# Substitutions in a minibinder against a DUF2293 protein

The surface the binder covers is built mostly from β-strands and adjoining loops, where aromatic and aliphatic side chains lie among lysines and arginines. It belongs to a DUF2293 domain-containing protein from Thiocapsa bogorovii, and the sequence shown may be a single domain of that protein. The binder is a helical minibinder of 75 residues that presents its third and fourth helices to this face. All structures and binding effects described here are computed, not measured.

Target sequence: MNKEANKIKSDLKVFITTRESSCGECGEDLGRKAWITLEKDRGALCLSCADLDHLVFLPSGDAALTRRARKYSMLSAVVLKWSRARKRYERQGLLVEDQALEQAERECLADSEVRARRKNER

Starting binder: SAELYRRIIRALRRARTSEELARVVREAVRALRRVDKDAARDLFRVYRRYEGEELEIAKYALIQYIYDELDAASQ

In silico complex, binder last:
Amino acid sequence: MNKEANKIKSDLKVFITTRESSCGECGEDLGRKAWITLEKDRGALCLSCADLDHLVFLPSGDAALTRRARKYSMLSAVVLKWSRARKRYERQGLLVEDQALEQAERECLADSEVRARRKNER
Amino acid sequence: SAELYRRIIRALRRARTSEELARVVREAVRALRRVDKDAARDLFRVYRRYEGEELEIAKYALIQYIYDELDAASQ
């Protein structure tokens, strides 16, 4: 029994490859710069076989948008890419459901409208 | 050498448990120290960073690092 496996609330992880591989389920040649998951016993899986190919990518950089999109998305994954110089995986952004991202965007725009209105009331 | 790096990759792929992975890494670090102490230190550091992760993630990170070293050795 692995205590690290008990962190089930951690996001799923998606990796951007830098070397050729093949999908452990469908056998598709993934090439370089493919997006994969890593699964026990199956190894690398393409996003289609991992049931993640309907998600949309939100790059890192907007904390409020990212927090909201993650909150509204039932399924999300952290996107990681190997850094040769730093010898570690580094976060690139988040995969989220399209409708969750749209909801998050609407809320961010509503906040912008409230701020603009308050500015005009001065 | 390139042959050593390829042998390490094969051993990493074969590990099926965290205990097996630790053993493979210990042996790989020991072998690397004889030819490249910096590579051995860096392999140890990558292992320490990922030893708490799921096995497949730890294996993938270690294999990626060794491929980086194999590429450098082939130039």

Each candidate is made from the parent, meaning the best design so far, and is compared with it. Substitutions always refer to the binder.

1. V46E underperforms the starting design in silico. In the parent, V46 on the third helix rests against the target's W82, a small hydrophobic side chain on a broad indole ring. With glutamate there, the calculation finds no reliable binding mode. A long, charged side chain may be poorly accommodated beside the ring, and the starting design remains the parent.

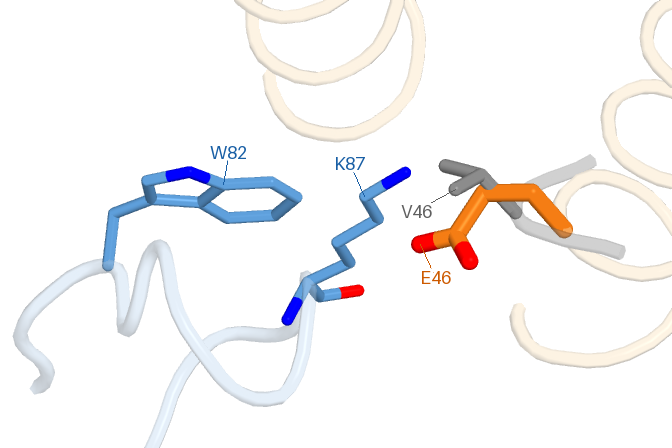
V46E beside target W82 and K87, with the old side chain in gray, the new one in orange and target residues in blue, as in the other close-ups. Each close-up shows one of several predicted models, with close polar atoms joined by dashes; the text goes by what most predictions agree on, which may be fewer bonds.

2. Y60F together with D68G is disfavored by the calculation. Both sites lie on the fourth helix, where Y60 lies against target I36, L38 and Y89, and D68 hydrogen-bonds to target W82 and touches R84. Phenylalanine keeps the ring without its hydroxyl, while glycine removes the carboxylate and tends to loosen a helix. The candidate cannot be placed with certainty, and either change could be responsible.

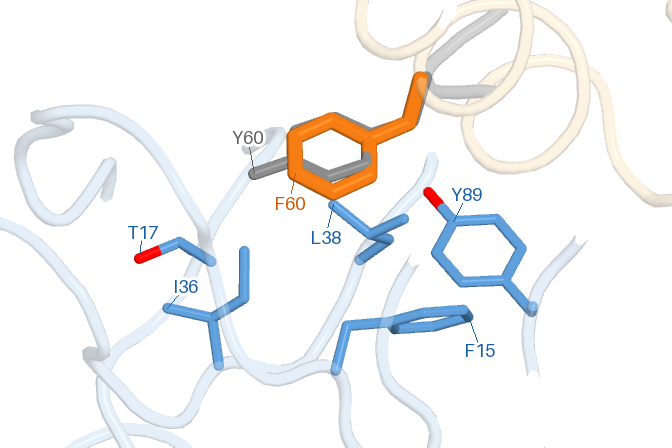
Y60F with target F15, T17, I36, L38 and Y89.

3. Y65Q underperforms in silico. The parent's Y65, on the fourth helix, leans on target W82 and K87. A tyrosine ring offers a flat surface to both an indole and the methylene groups of a lysine, which a flexible amide does less well. That loss may be why no dependable complex emerges.

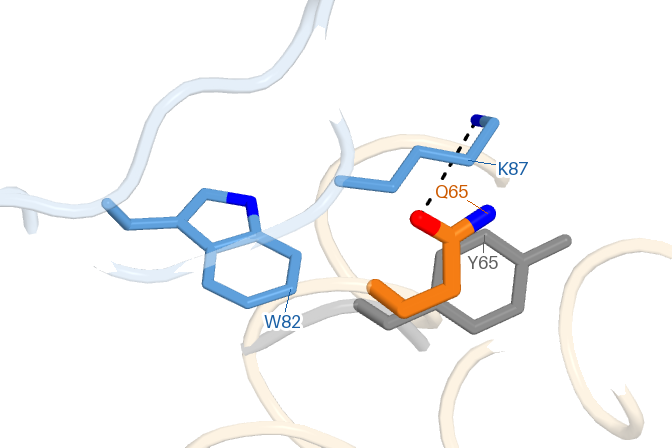
Y65Q with target W82 and K87.

4. The calculation disfavors V46W. Tryptophan might in principle stack on target W82, but it is far bulkier than the valine that touches that ring, and the candidate's position on the target is left uncertain. Crowding is a plausible cause. The starting design is still the parent.

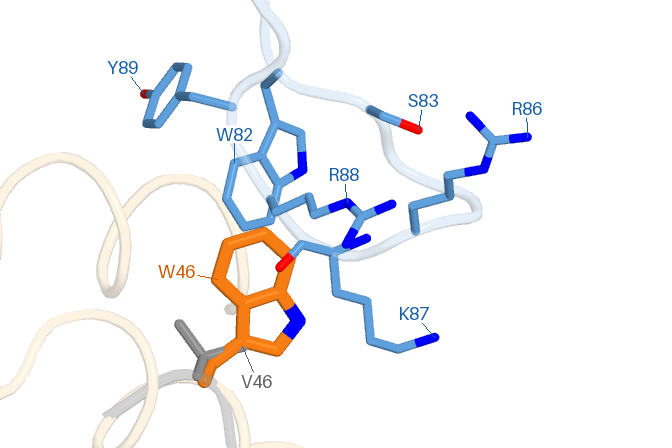
V46W laid onto the parent's pose, with target W82, S83, R86, K87, R88 and Y89.

5. Y60H performs on a par with the parent in silico. Histidine keeps the tyrosine's packing against target L38 and Y89 and adds a hydrogen bond to Y89, but it no longer reaches I36. The binder's Y50 also stops packing against Y89. A polar gain appears to offset the lost nonpolar contact, and the substitution is not carried forward.

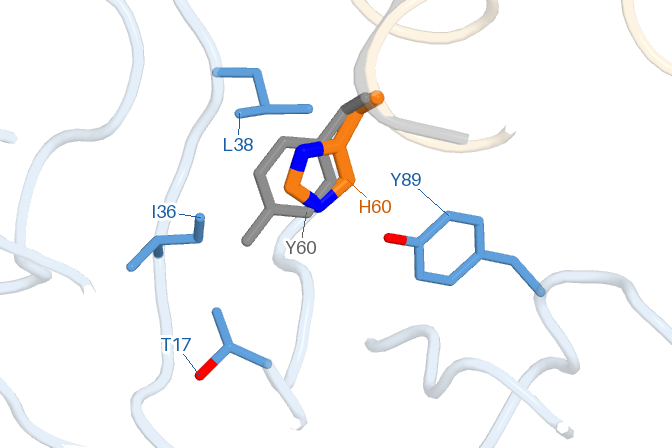
Y60H with target T17, I36, L38 and Y89.

6. Q64N outperforms the parent in silico. Q64, on the fourth helix, hydrogen-bonds to target T18 and lies against W82. Asparagine, shorter by one methylene, keeps the W82 contact and gives up the bond. Elsewhere, the binder's Y50 gains contact with target R88, and I57 meets target Y89 through both packing and a backbone hydrogen bond. The shorter amide may let the helices settle more snugly on the strands. This candidate becomes the parent.

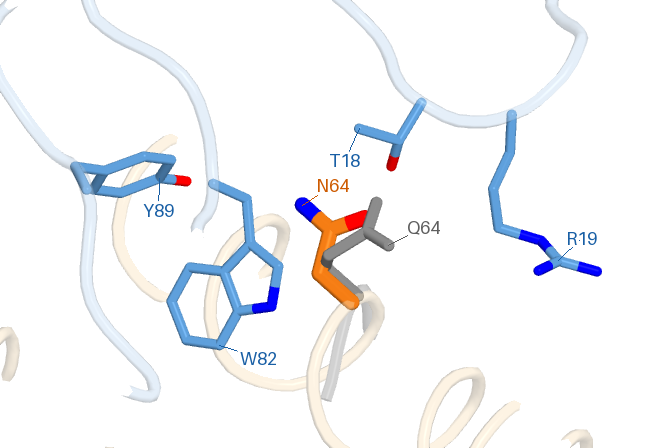
Q64N with target T18, R19, W82 and Y89.

7. V46G combined with D68E is disfavored by the calculation. Glycine removes the side chain that meets target W82. Glutamate keeps the charge of D68 but moves it outward, which could upset that residue's hydrogen bonds to W82 and, through the backbone, to R84. The model yields no trustworthy arrangement, and the two effects cannot be separated.

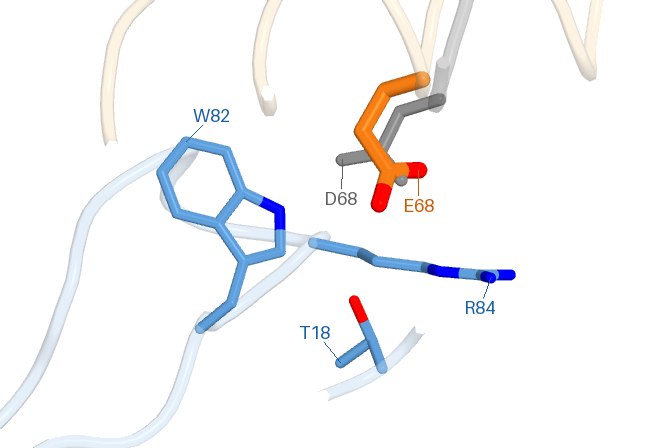
D68E with target T18, W82 and R84.

8. V46D is neither favored nor disfavored by the calculation. Aspartate makes no lasting contact with the target, but the binder's L43 takes over against W82 and its Y60 gains contact with I36. Meanwhile binder D42 loses its packing and salt bridge with K87, and Y50 leaves R88. The interface seems able to rearrange around a short side chain here, so the valine is not indispensable. The earlier glutamate is longer and was tried in a different parent, and either fact could account for the contrast. V46 stays.

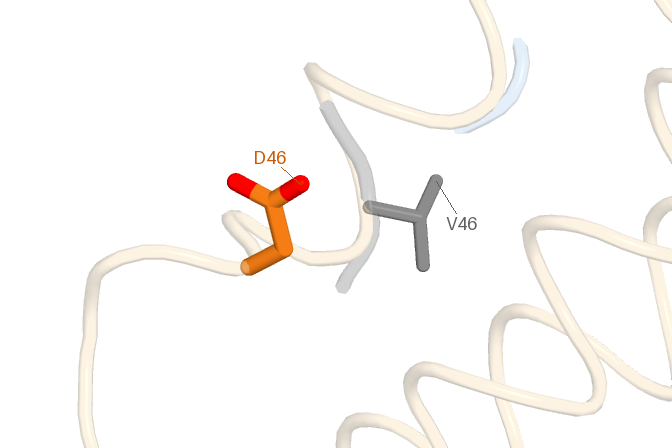
V46D, with the parent laid onto the new pose and no target residue near enough to be drawn.

9. Y65W underperforms the parent in silico. The substitution keeps an aromatic ring where tyrosine meets target W82 and K87, yet the candidate finds no well-defined place on the target. Since glutamine is also disfavored here, the site probably selects for size and shape as well as aromatic character.

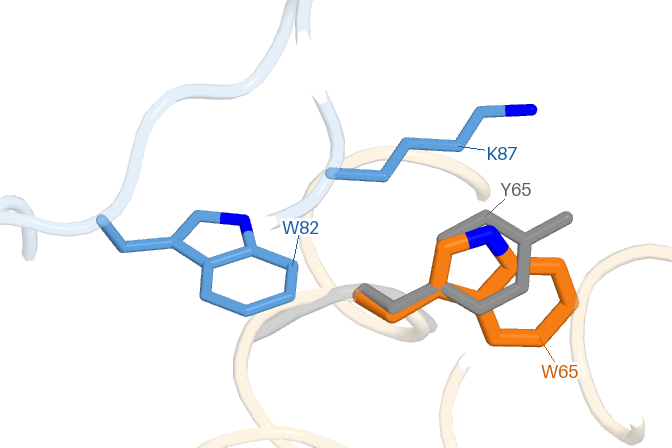
Y65W with target W82 and K87.

10. Y50W is strongly disfavored by the calculation. Y50, on the third helix, lies against target R88 and Y89 and hydrogen-bonds to the backbone of Y89. Such a bond depends on precise geometry, because a strand's backbone has little freedom to move toward its partner. Tryptophan lacks the hydroxyl and needs more room, which may explain why no credible complex is predicted.

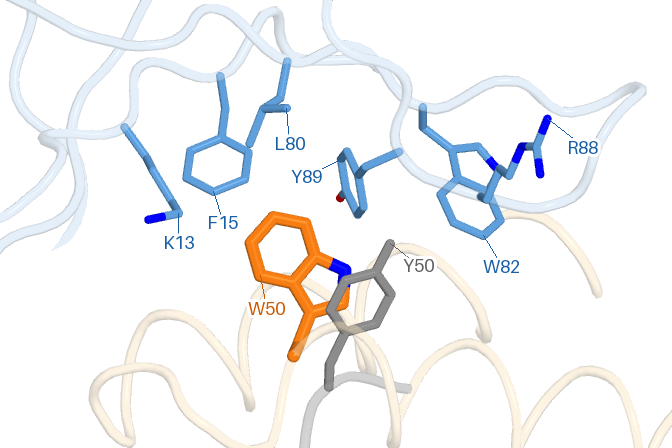
Y50W with target K13, F15, L80, W82, R88 and Y89.

11. Y67E comes out level with the parent in silico. Like the tyrosine, glutamate at this fourth-helix position lies against target R19. It adds a backbone hydrogen bond to that arginine, but no salt bridge forms despite the opposite charges. Binder Y60 gains contact with target F15, while binder D42 loses its salt bridge to K87. The ring appears dispensable, but the exchange brings no net benefit and is not kept.

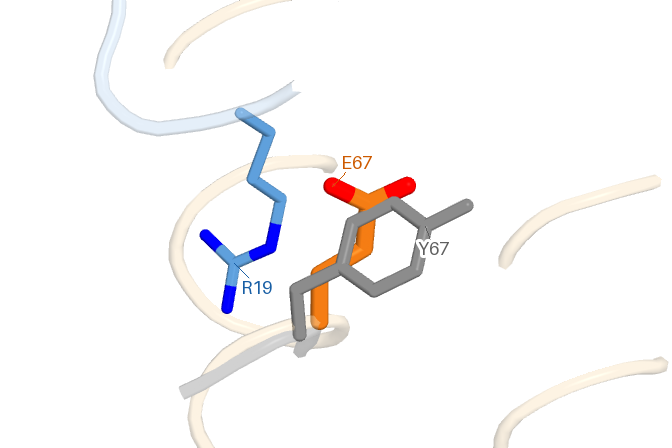
Y67E with target R19.

12. The calculation disfavors Y65T. Threonine retains a hydroxyl, but it is too short to stand in for the ring against target W82 and K87, and its β-branching suits a helix poorly. The binding mode is unresolved. With a flexible, a larger and a smaller replacement all underperforming, tyrosine seems to fit this space particularly well.

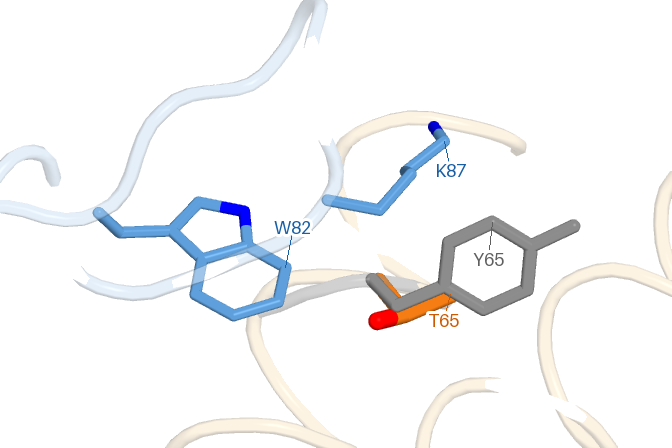
Y65T with target W82 and K87.

13. E56V with D71W underperforms by a wide margin in silico. In the parent, E56, early in the fourth helix, only grazes target L38, E39 and K40, while D71, near the helix's far end, forms a salt bridge with target R19. The candidate trades both carboxylates for hydrophobic groups and has no reliable predicted complex. Losing negative charge against a basic surface is a possible cause, but neither change is tested alone.

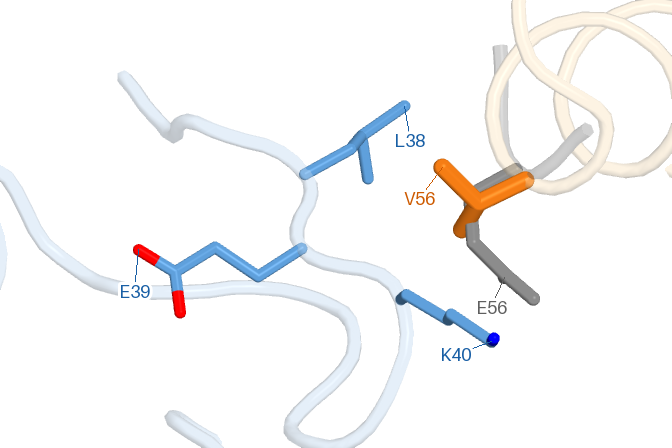
E56V with target L38, E39 and K40.

14. I57V with D71W is disfavored by the calculation. Valine keeps the isoleucine's contacts with target F15 and Y89, including the backbone hydrogen bond, but falls short of L38. W71 gives up the salt bridge to R19 and merely brushes R84. New contacts from binder Y50 to W82 and from Y60 to F15 apparently do not compensate. Both candidates bearing D71W underperform, which suggests a role for the salt bridge without isolating it.

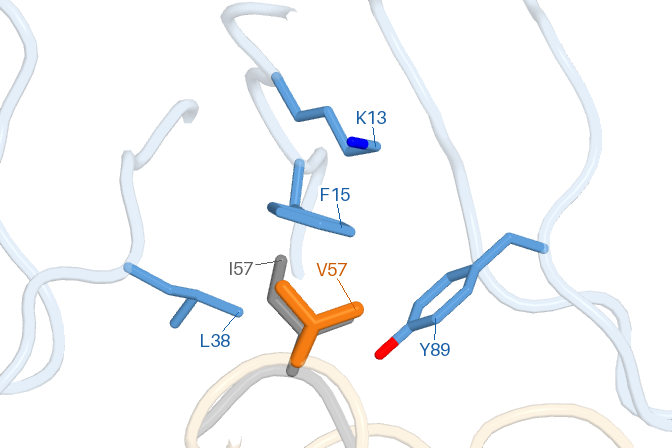
I57V with target K13, F15, L38 and Y89.

15. Y67G outperforms the parent in silico. The tyrosine's packing against target R19 disappears, a backbone hydrogen bond to R19 forms, and binder Y60 gains contact with I36. Glutamate makes such a bond too without any net gain, so the bond alone is an unlikely explanation. Removing the side chain may allow a closer approach to the target loop, outweighing glycine's usual cost in a helix. The new parent carries Q64N and Y67G.

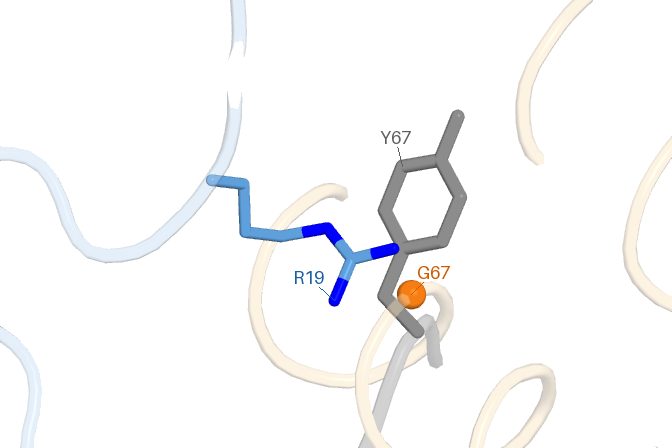
Y67G with target R19.

16. Y60H, made in this new parent, leaves the computed standing essentially unchanged. Histidine touches target L38 and hydrogen-bonds to Y89, but lacks the tyrosine's packing against I36 and Y89. Binder N64 gains a hydrogen bond to Y89, while I57 loses both its packing and its backbone bond there. Once more the contacts around Y89 are redistributed to no advantage, and Y60 is retained.

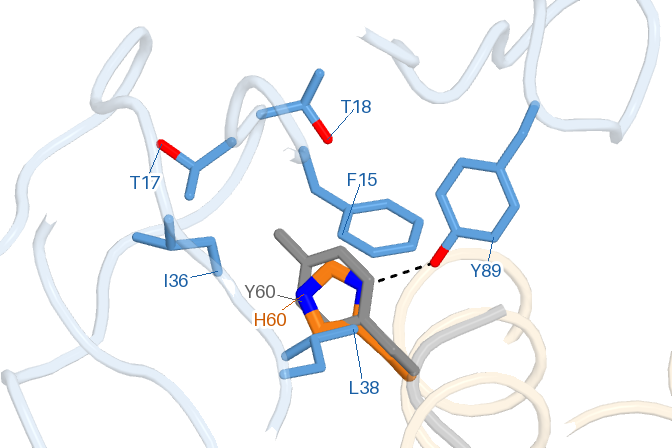
Y60H with target F15, T17, T18, I36, L38 and Y89.

17. R49E with Y50I is heavily disfavored by the calculation. In the parent, R49 hydrogen-bonds to the backbone of target K87 and lies along R88, while Y50 bonds to the backbone of Y89 and touches W82, R88 and Y89. Glutamate might seem a better neighbor for R88, but neither new side chain can donate a hydrogen bond. No convincing complex results, plausibly because the third helix loses its hold on the strand, though each substitution's share is unknown.

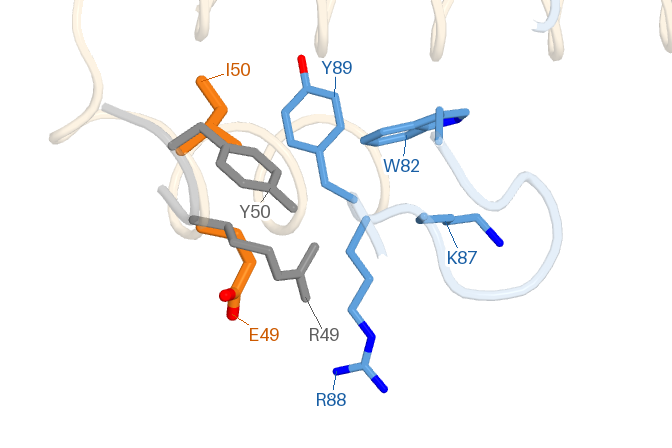
R49E and Y50I laid onto the parent's pose, with target W82, K87, R88 and Y89.

18. R33E with A39V outperforms the parent by a large margin in silico. Neither position 33, on the second helix, nor position 39, on the third, holds a lasting contact with the target before or after. The contact gained is between binder Y65 and target W82, which had lapsed in the parent, and it hardly explains so large a change. Glutamate makes the binder less positive, and valine may firm up its internal packing, but these are conjectures and neither substitution can be credited alone. Both are kept.

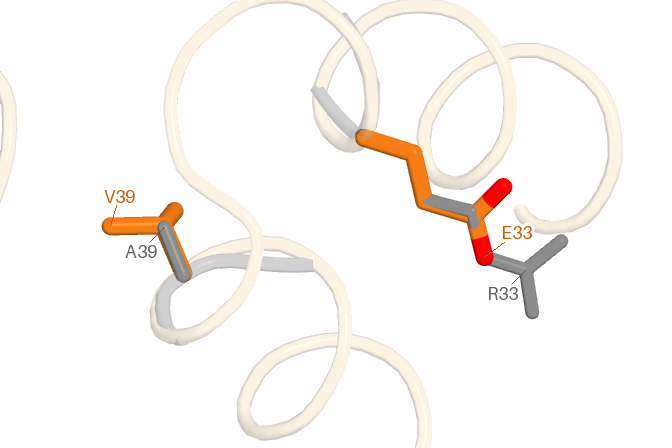
R33E and A39V, with the parent laid onto the new pose and no target residue near enough to be drawn.

The best design overall carries R33E, A39V, Q64N and Y67G. It far outperforms the starting binder in silico, and its interface is predicted with confidence.

Final binder: SAELYRRIIRALRRARTSEELARVVREAVRALERVDKDVARDLFRVYRRYEGEELEIAKYALINYIGDELDAASQ

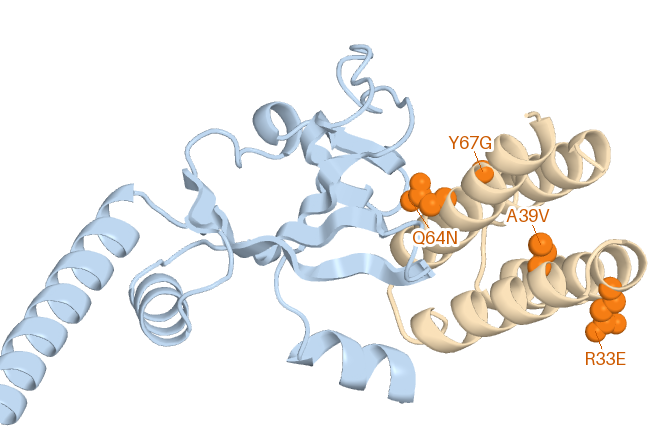
The final complex, with the target in pale blue, the binder in pale orange and the side chains that differ from the start as orange spheres.

The predictions favor a binder that covers the target's W82 and Y89 with closely fitted side chains. Binder V46, A61, N64 and Y65 surround W82, while Y50, I57, Y60 and A61 meet Y89, with I57 extending to F15 and L38. Tyrosine is preferred at position 65 and at position 50, where it joins R49 in bonding to the backbone of the K87 to Y89 strand. Position 60 accepts tyrosine or histidine, and position 46 tolerates valine or aspartate. Less bulk is favored at positions 64 and 67, in the form of asparagine and glycine.

Around this center, the modelled complex pairs binder carboxylates with the target's basic residues: D42 with K87, E53 with K13, E54 with K7, and D68 and D71 with R19. The predictions also favor E33 and V39 as a pair, although both lie outside the interface. They argue against tryptophan at positions 46, 50 and 65, glutamate at 46, and glutamine or threonine at 65. On the weaker evidence of paired substitutions, they also discourage replacing R49, D68 or D71.